The starting design was a 66-residue minibinder modelled against a hemerythrin-like metal-binding protein from Desulfurobacteriaceae. Nothing was measured in the laboratory: the structures and the effect of every mutation were computed.

Target sequence: MGALIEPKDLPLTAYEGMNAVHLRELGILNRLYSALGGEADDSEVEKLFREFIEDVENHFSYEEELMKLTYFFAFDCHHGEHNRVRQELKEVFNRWLKTKDRKAALNYFESTFKPWIVEHINTMDTVTAQWVAKSLFNIGGALPG

Starting design: ELERLRRLLRREVREPDAPELARQAFEAFERAYRRWRRRGRPPTESERSTMEFNAAVVRHFARLRR

The binder met the target mainly through its third helix. There, Phe53 lay among the target's Phe72, Ala74, Cys77, Met124 and Val127. Binder Val57 touched target Phe73 and Val127, and binder His60 also rested against Phe73. Earlier in that helix, Ser49 formed a hydrogen bond to target Glu81, and Glu45 lay against target Arg84. From the second helix, Leu21 reached target Val127 and Gln130.

Each step was compared with the working design, meaning the best one so far, and its mutations were kept only if they improved on it.

## Step 1: L21S and E45L

Together, L21S and E45L gave a predicted loss, and the binder could no longer be placed with confidence. Serine removed much of the nonpolar surface that had met target Val127 and Gln130, while leucine removed a negative charge beside target Arg84. Either could have been responsible, and both were discarded.

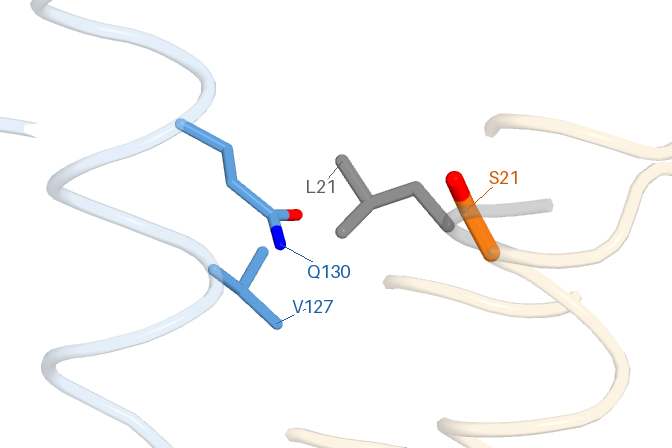
L21S beside target Val127 and Gln130, with the old side chain in gray, the new one in orange and target residues in blue. Here and below, any dashes link polar atoms that lie close in one sampled model; some don't hold up in repeat predictions, and the text doesn't count them.

## Step 2: E45I

With E45I alone, predicted affinity decreased. No reliable pose emerged to show what replaced the contact with target Arg84. A bulky, branched hydrophobic residue may have been a poor neighbor for that charged side chain, so Glu45 stayed.

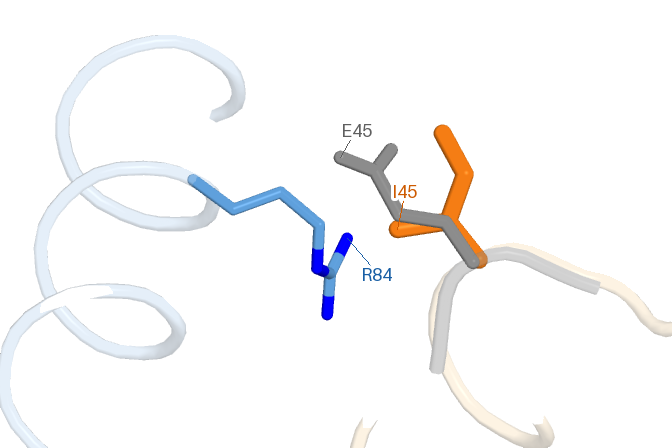
E45I next to target Arg84.

## Step 3: F53L

F53L caused a large predicted loss and left the binding mode uncertain. Leucine is hydrophobic but smaller than phenylalanine and not flat, so it probably could not fill the space between the target's Phe72 loop and its helical residues Cys77, Met124 and Val127. The mutation was dropped.

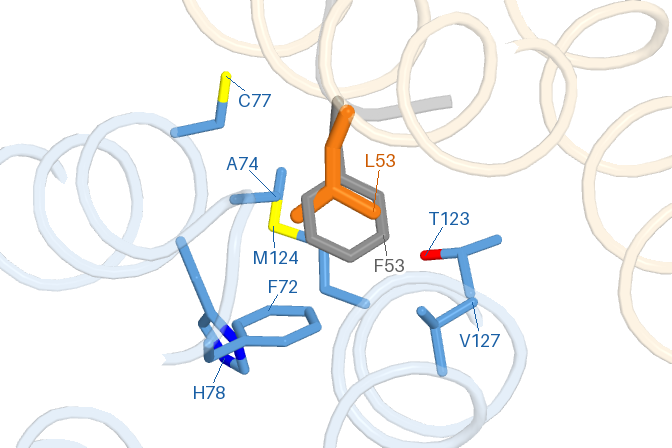
F53L among target Phe72, Ala74, Cys77, His78, Thr123, Met124 and Val127.

## Step 4: F53Y and A56L

Predicted affinity was far lower with F53Y and A56L, and no dependable arrangement of the complex was found. Tyrosine added a hydroxyl at a largely nonpolar site, and leucine added bulk where Ala56 had only grazed target Phe73. This step could not separate the two effects, and neither mutation was kept.

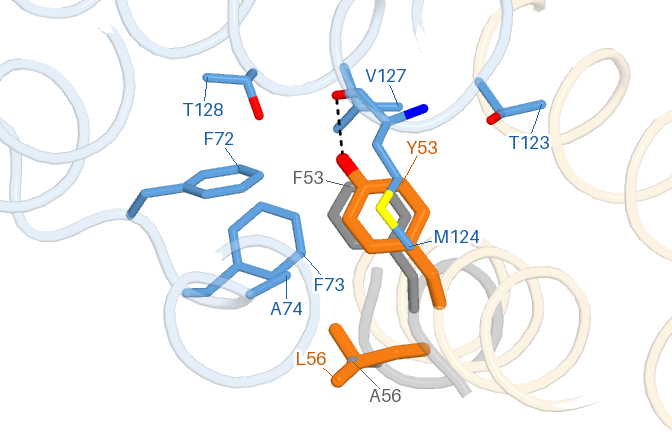
F53Y and A56L with target Phe72, Phe73, Ala74, Thr123, Met124, Val127 and Thr128.

## Step 5: S46V and S49G

The pair S46V and S49G was expected to hurt badly and was rejected. Ser46 had lightly touched target Glu81, Arg84 and Trp116, and Ser49 had supplied the hydrogen bond to Glu81. Glycine cannot make that side-chain bond, and both new residues tend to weaken helices, but without a trustworthy pose the cause remained open.

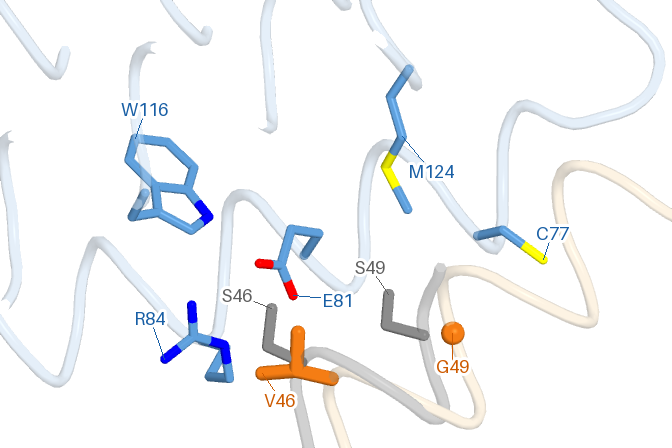
S46V and S49G near target Cys77, Glu81, Arg84, Trp116 and Met124.

## Step 6: F53V

Predicted affinity fell sharply with F53V, and the binder's position became unclear. Valine is shorter still than leucine and presumably left much of the space around target Cys77 and Met124 empty. Hydrophobic character alone did not appear sufficient, and Phe53 was retained.

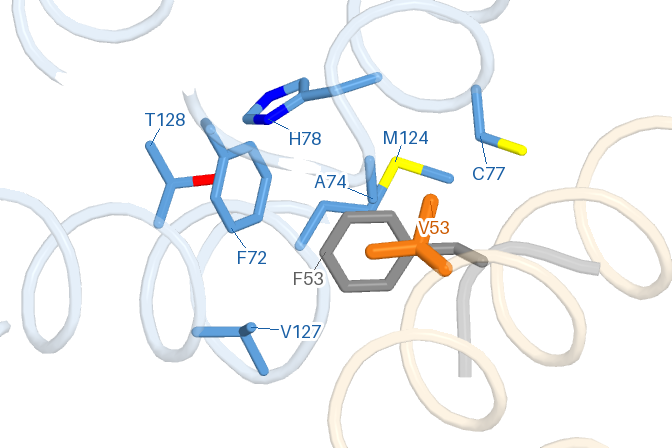
F53V surrounded by target Phe72, Ala74, Cys77, His78, Met124, Val127 and Thr128.

## Step 7: A28V

A28V produced a predicted loss and was set aside. In the binder's second helix, valine pressed against target Thr123, which alanine had only brushed. The added contact did not explain the result, though valine's weaker preference for helices may have contributed.

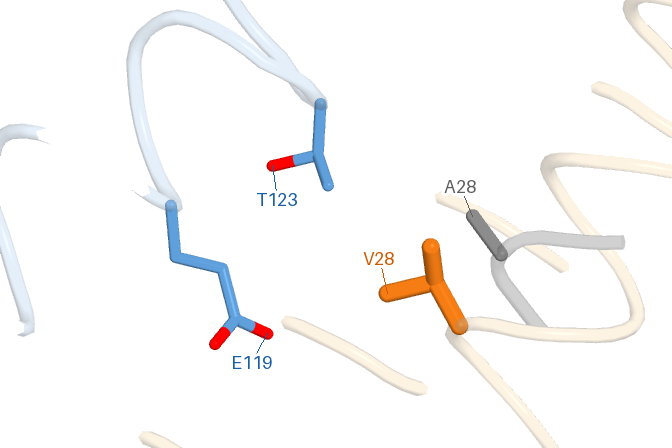
A28V facing target Glu119 and Thr123.

## Step 8: S46A and F53W

Combining S46A with F53W led to a large predicted loss, with no convincing pose. Alanine removed a hydroxyl near target Glu81, while tryptophan's double ring may have been too large for the space Phe53 had occupied. Neither effect was isolated, and the pair was discarded.

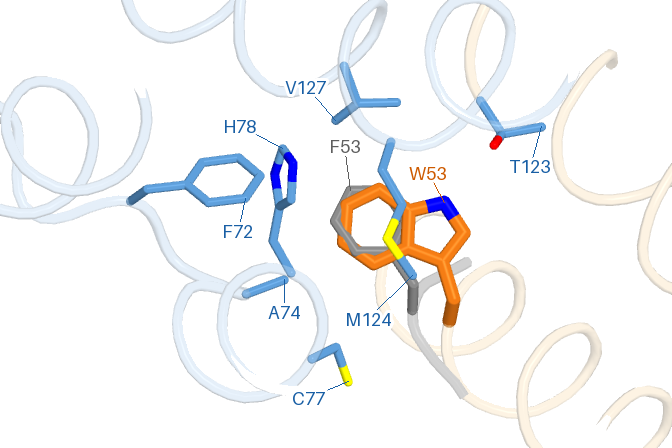
F53W with target Phe72, Ala74, Cys77, His78, Thr123, Met124 and Val127.

## Step 9: V57A

For V57A, predicted affinity was much lower, and the complex could not be modelled reliably. One helical turn beyond Phe53, Val57 had touched target Phe73 and Val127. Alanine was probably too small to cover those nonpolar surfaces, so valine remained.

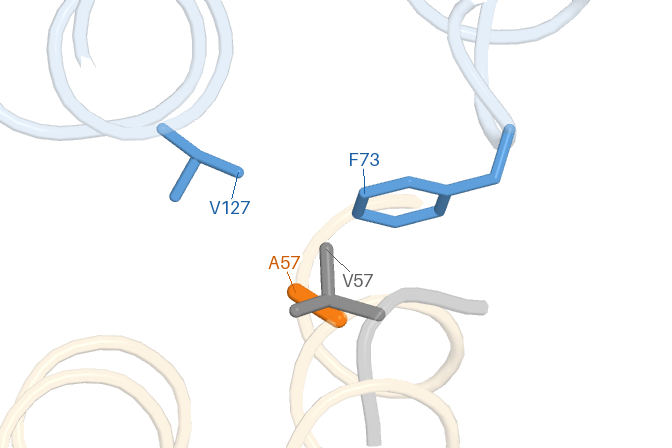
V57A beside target Phe73 and Val127.

## Step 10: V57Y

V57Y was expected to hurt severely and was not kept. The pose was again uncertain, but a large ring may have crowded target Phe73 and Val127. Taken with the alanine result, this suggested a space suited to a compact hydrophobic side chain.

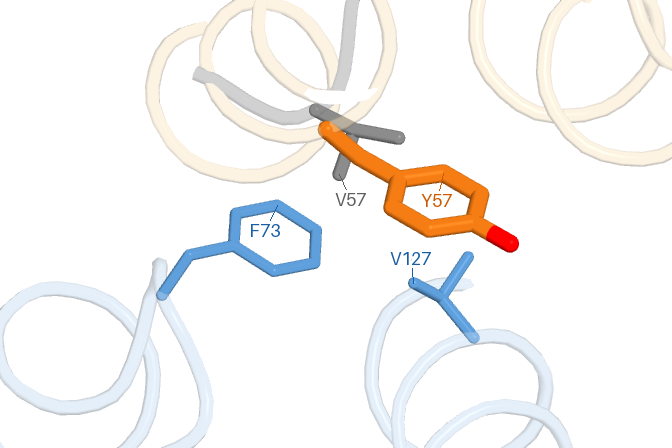
V57Y beside target Phe73 and Val127.

## Step 11: T50L

T50L brought a predicted gain and entered the working design. Thr50, in the third helix, had made only marginal contact with target Met124, whereas leucine lay against Glu119, Thr123 and Met124. Its longer nonpolar side chain probably extended the buried surface next to Phe53, and leucine also favors helices more than threonine does.

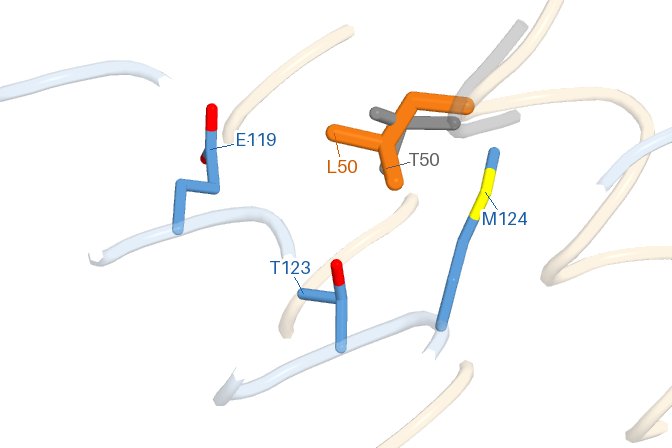
T50L against target Glu119, Thr123 and Met124.

## Step 12: L21I and S46A

Predicted affinity increased with L21I and S46A, and both were carried forward. Ile21 kept the contact with target Val127 but lost that with Gln130. Ser46, which by then formed a hydrogen bond to target Glu81, became an alanine that only skimmed Glu81 and Arg84. These reduced contacts did not explain the gain. Alanine may have stabilized the helix, but neither mutation could be credited alone.

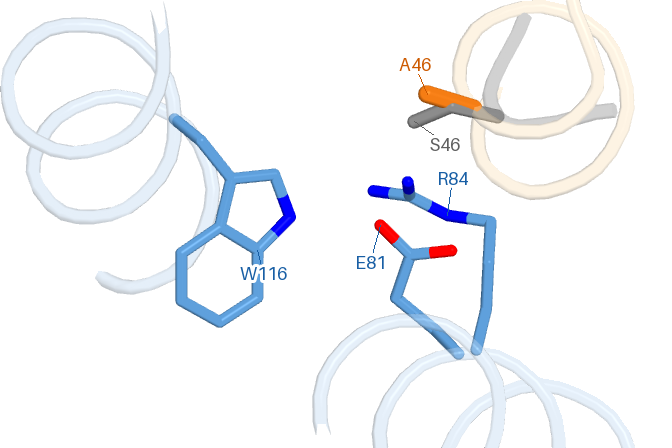
S46A near target Glu81, Arg84 and Trp116.

## Step 13: E45G

E45G was expected to help and was adopted. Glutamate had lain against target Arg84, while glycine had only faint contact with Glu81 and Arg84. Further along the helix, binder Phe53 gained a contact with target His78. Removing the side chain may have let the helix settle more favorably, which would also fit the earlier loss with bulky isoleucine.

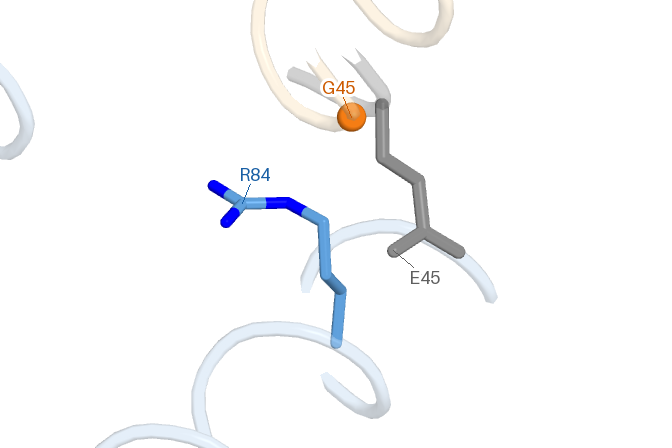
E45G next to target Arg84.

## Step 14: E52I

Predicted affinity decreased steeply with E52I, so Glu52 stayed. Both side chains made only slight contact with target Cys77, but binder Phe53 lost its contact with target His78. Isoleucine may have shifted the third helix, although the contacts accounted poorly for so large an effect.

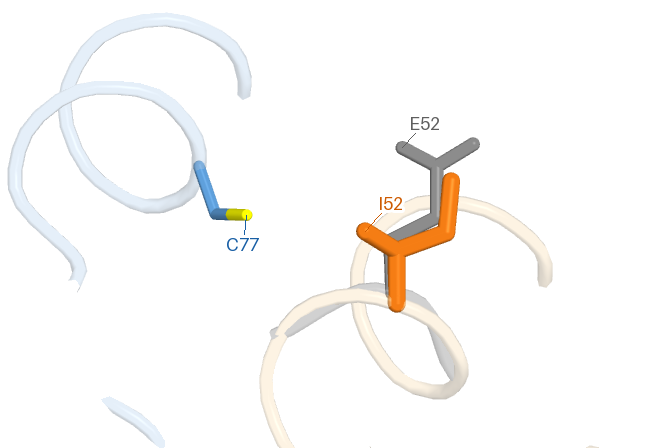
E52I near target Cys77.

## Step 15: T44S and F61Y

T44S and F61Y left predicted affinity essentially unchanged and were not adopted. Binder loop position 44 had no consistent target contact with either residue. Tyr61 engaged target Phe73 more fully than Phe61 had, and binder His60 gained a contact with target Trp131, yet these additions at the edge of the interface brought no net benefit.

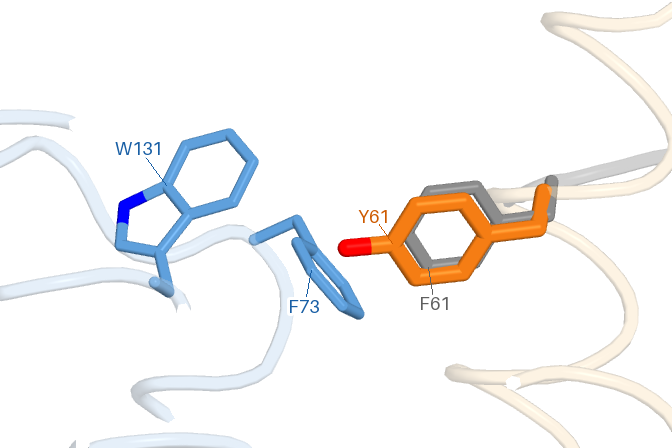
F61Y with target Phe73 and Trp131.

## Step 16: G45A

With G45A, predicted affinity was lower, and glycine was retained. Alanine still grazed target Arg84 but no longer touched Glu81. Even a methyl group seemed unfavorable, suggesting that the start of this helix benefited from close approach or from glycine's backbone freedom.

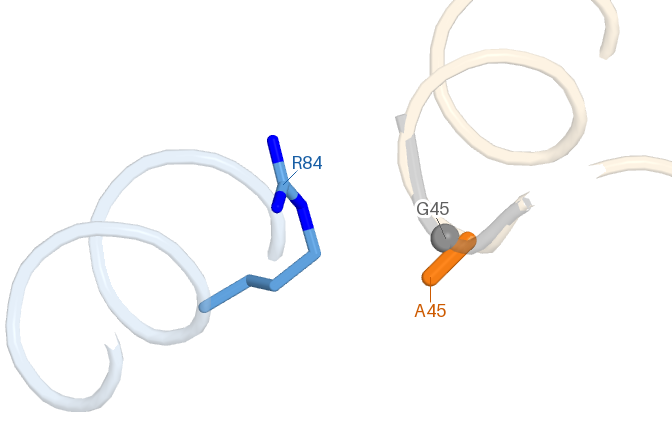
G45A next to target Arg84.

## Step 17: F61Y and R66Q

F61Y paired with R66Q made no appreciable difference to predicted affinity, and the working design stood. Tyr61 again rested against target Phe73, and binder His60 again reached target Trp131. At the binder's C-terminus, neither Arg66 nor Gln66 had a lasting target contact. Two similar results suggested that position 61 tolerated either ring.

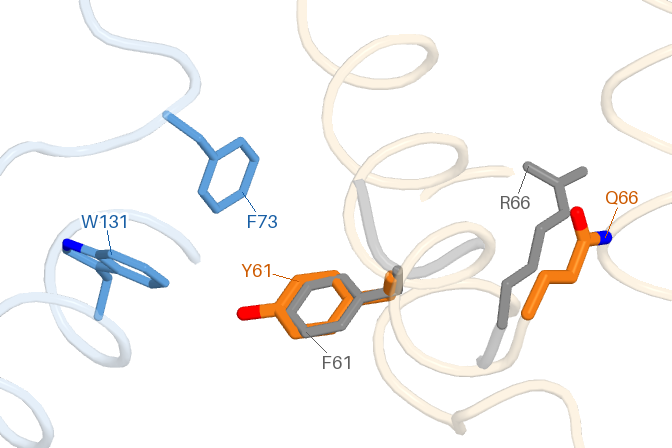
F61Y and R66Q, shown with target Phe73 and Trp131.

## Step 18: F53Y

On its own, F53Y gave a large predicted loss and was rejected. Tyrosine kept the contacts with target Phe72, Ala74, Cys77, Met124 and Val127 but lost His78. It also formed hydrogen bonds to target Thr128 and the backbone of Met124. These apparently did not repay the cost of burying a hydroxyl or repositioning the ring, consistent with a site closely matched to phenylalanine.

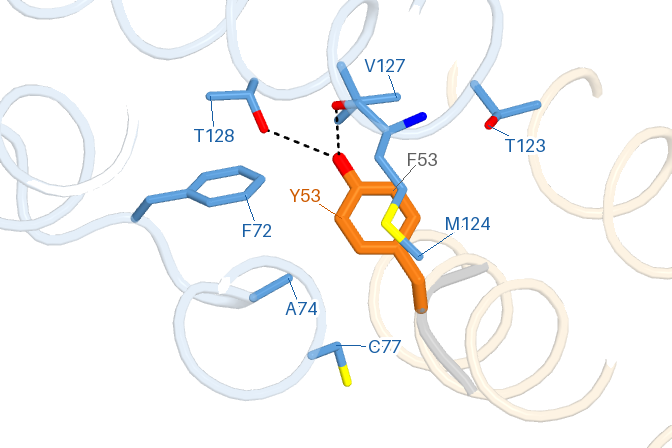
F53Y among target Phe72, Ala74, Cys77, Thr123, Met124, Val127 and Thr128.

## The final design

The best design was the one reached at step 13, carrying L21I, E45G, S46A and T50L. Its predicted affinity was far higher than that of the starting design, and its interface was modelled with confidence.

Final design: ELERLRRLLRREVREPDAPEIARQAFEAFERAYRRWRRRGRPPTGAERSLMEFNAAVVRHFARLRR

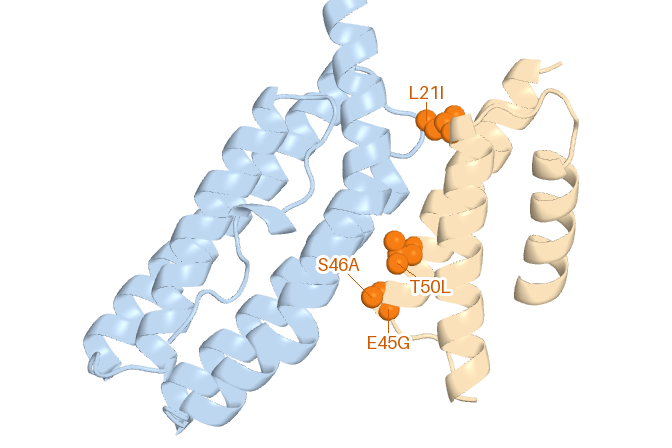
The whole final complex, with the target in pale blue, the binder in pale orange and side chains that differ from the start as orange spheres.

## What the predictions favored

The predictions favored a helix that placed phenylalanine at binder position 53, among target Phe72, Ala74, Cys77, His78, Met124 and Val127. Flanking it, they preferred leucine at 50, against target Glu119, Thr123 and Met124, and compact valine at 57, against target Phe73, which binder His60 also touched. The final model had polar links from binder Ser49 to target Glu81 and from binder Arg35 to target Glu119, a hydrogen bond and a salt bridge respectively, though neither was tested alone. Near target Arg84, glycine was preferred at binder position 45, while Ile21 and Ala46 were supported only as a pair.

The changes to avoid, by these predictions, were smaller, larger or more polar replacements for binder Phe53, alanine or tyrosine at 57, added bulk at 45, isoleucine at 52 and valine at 28. Extra contacts did not by themselves raise predicted affinity, and the models favored side chains whose size and polarity matched the space available.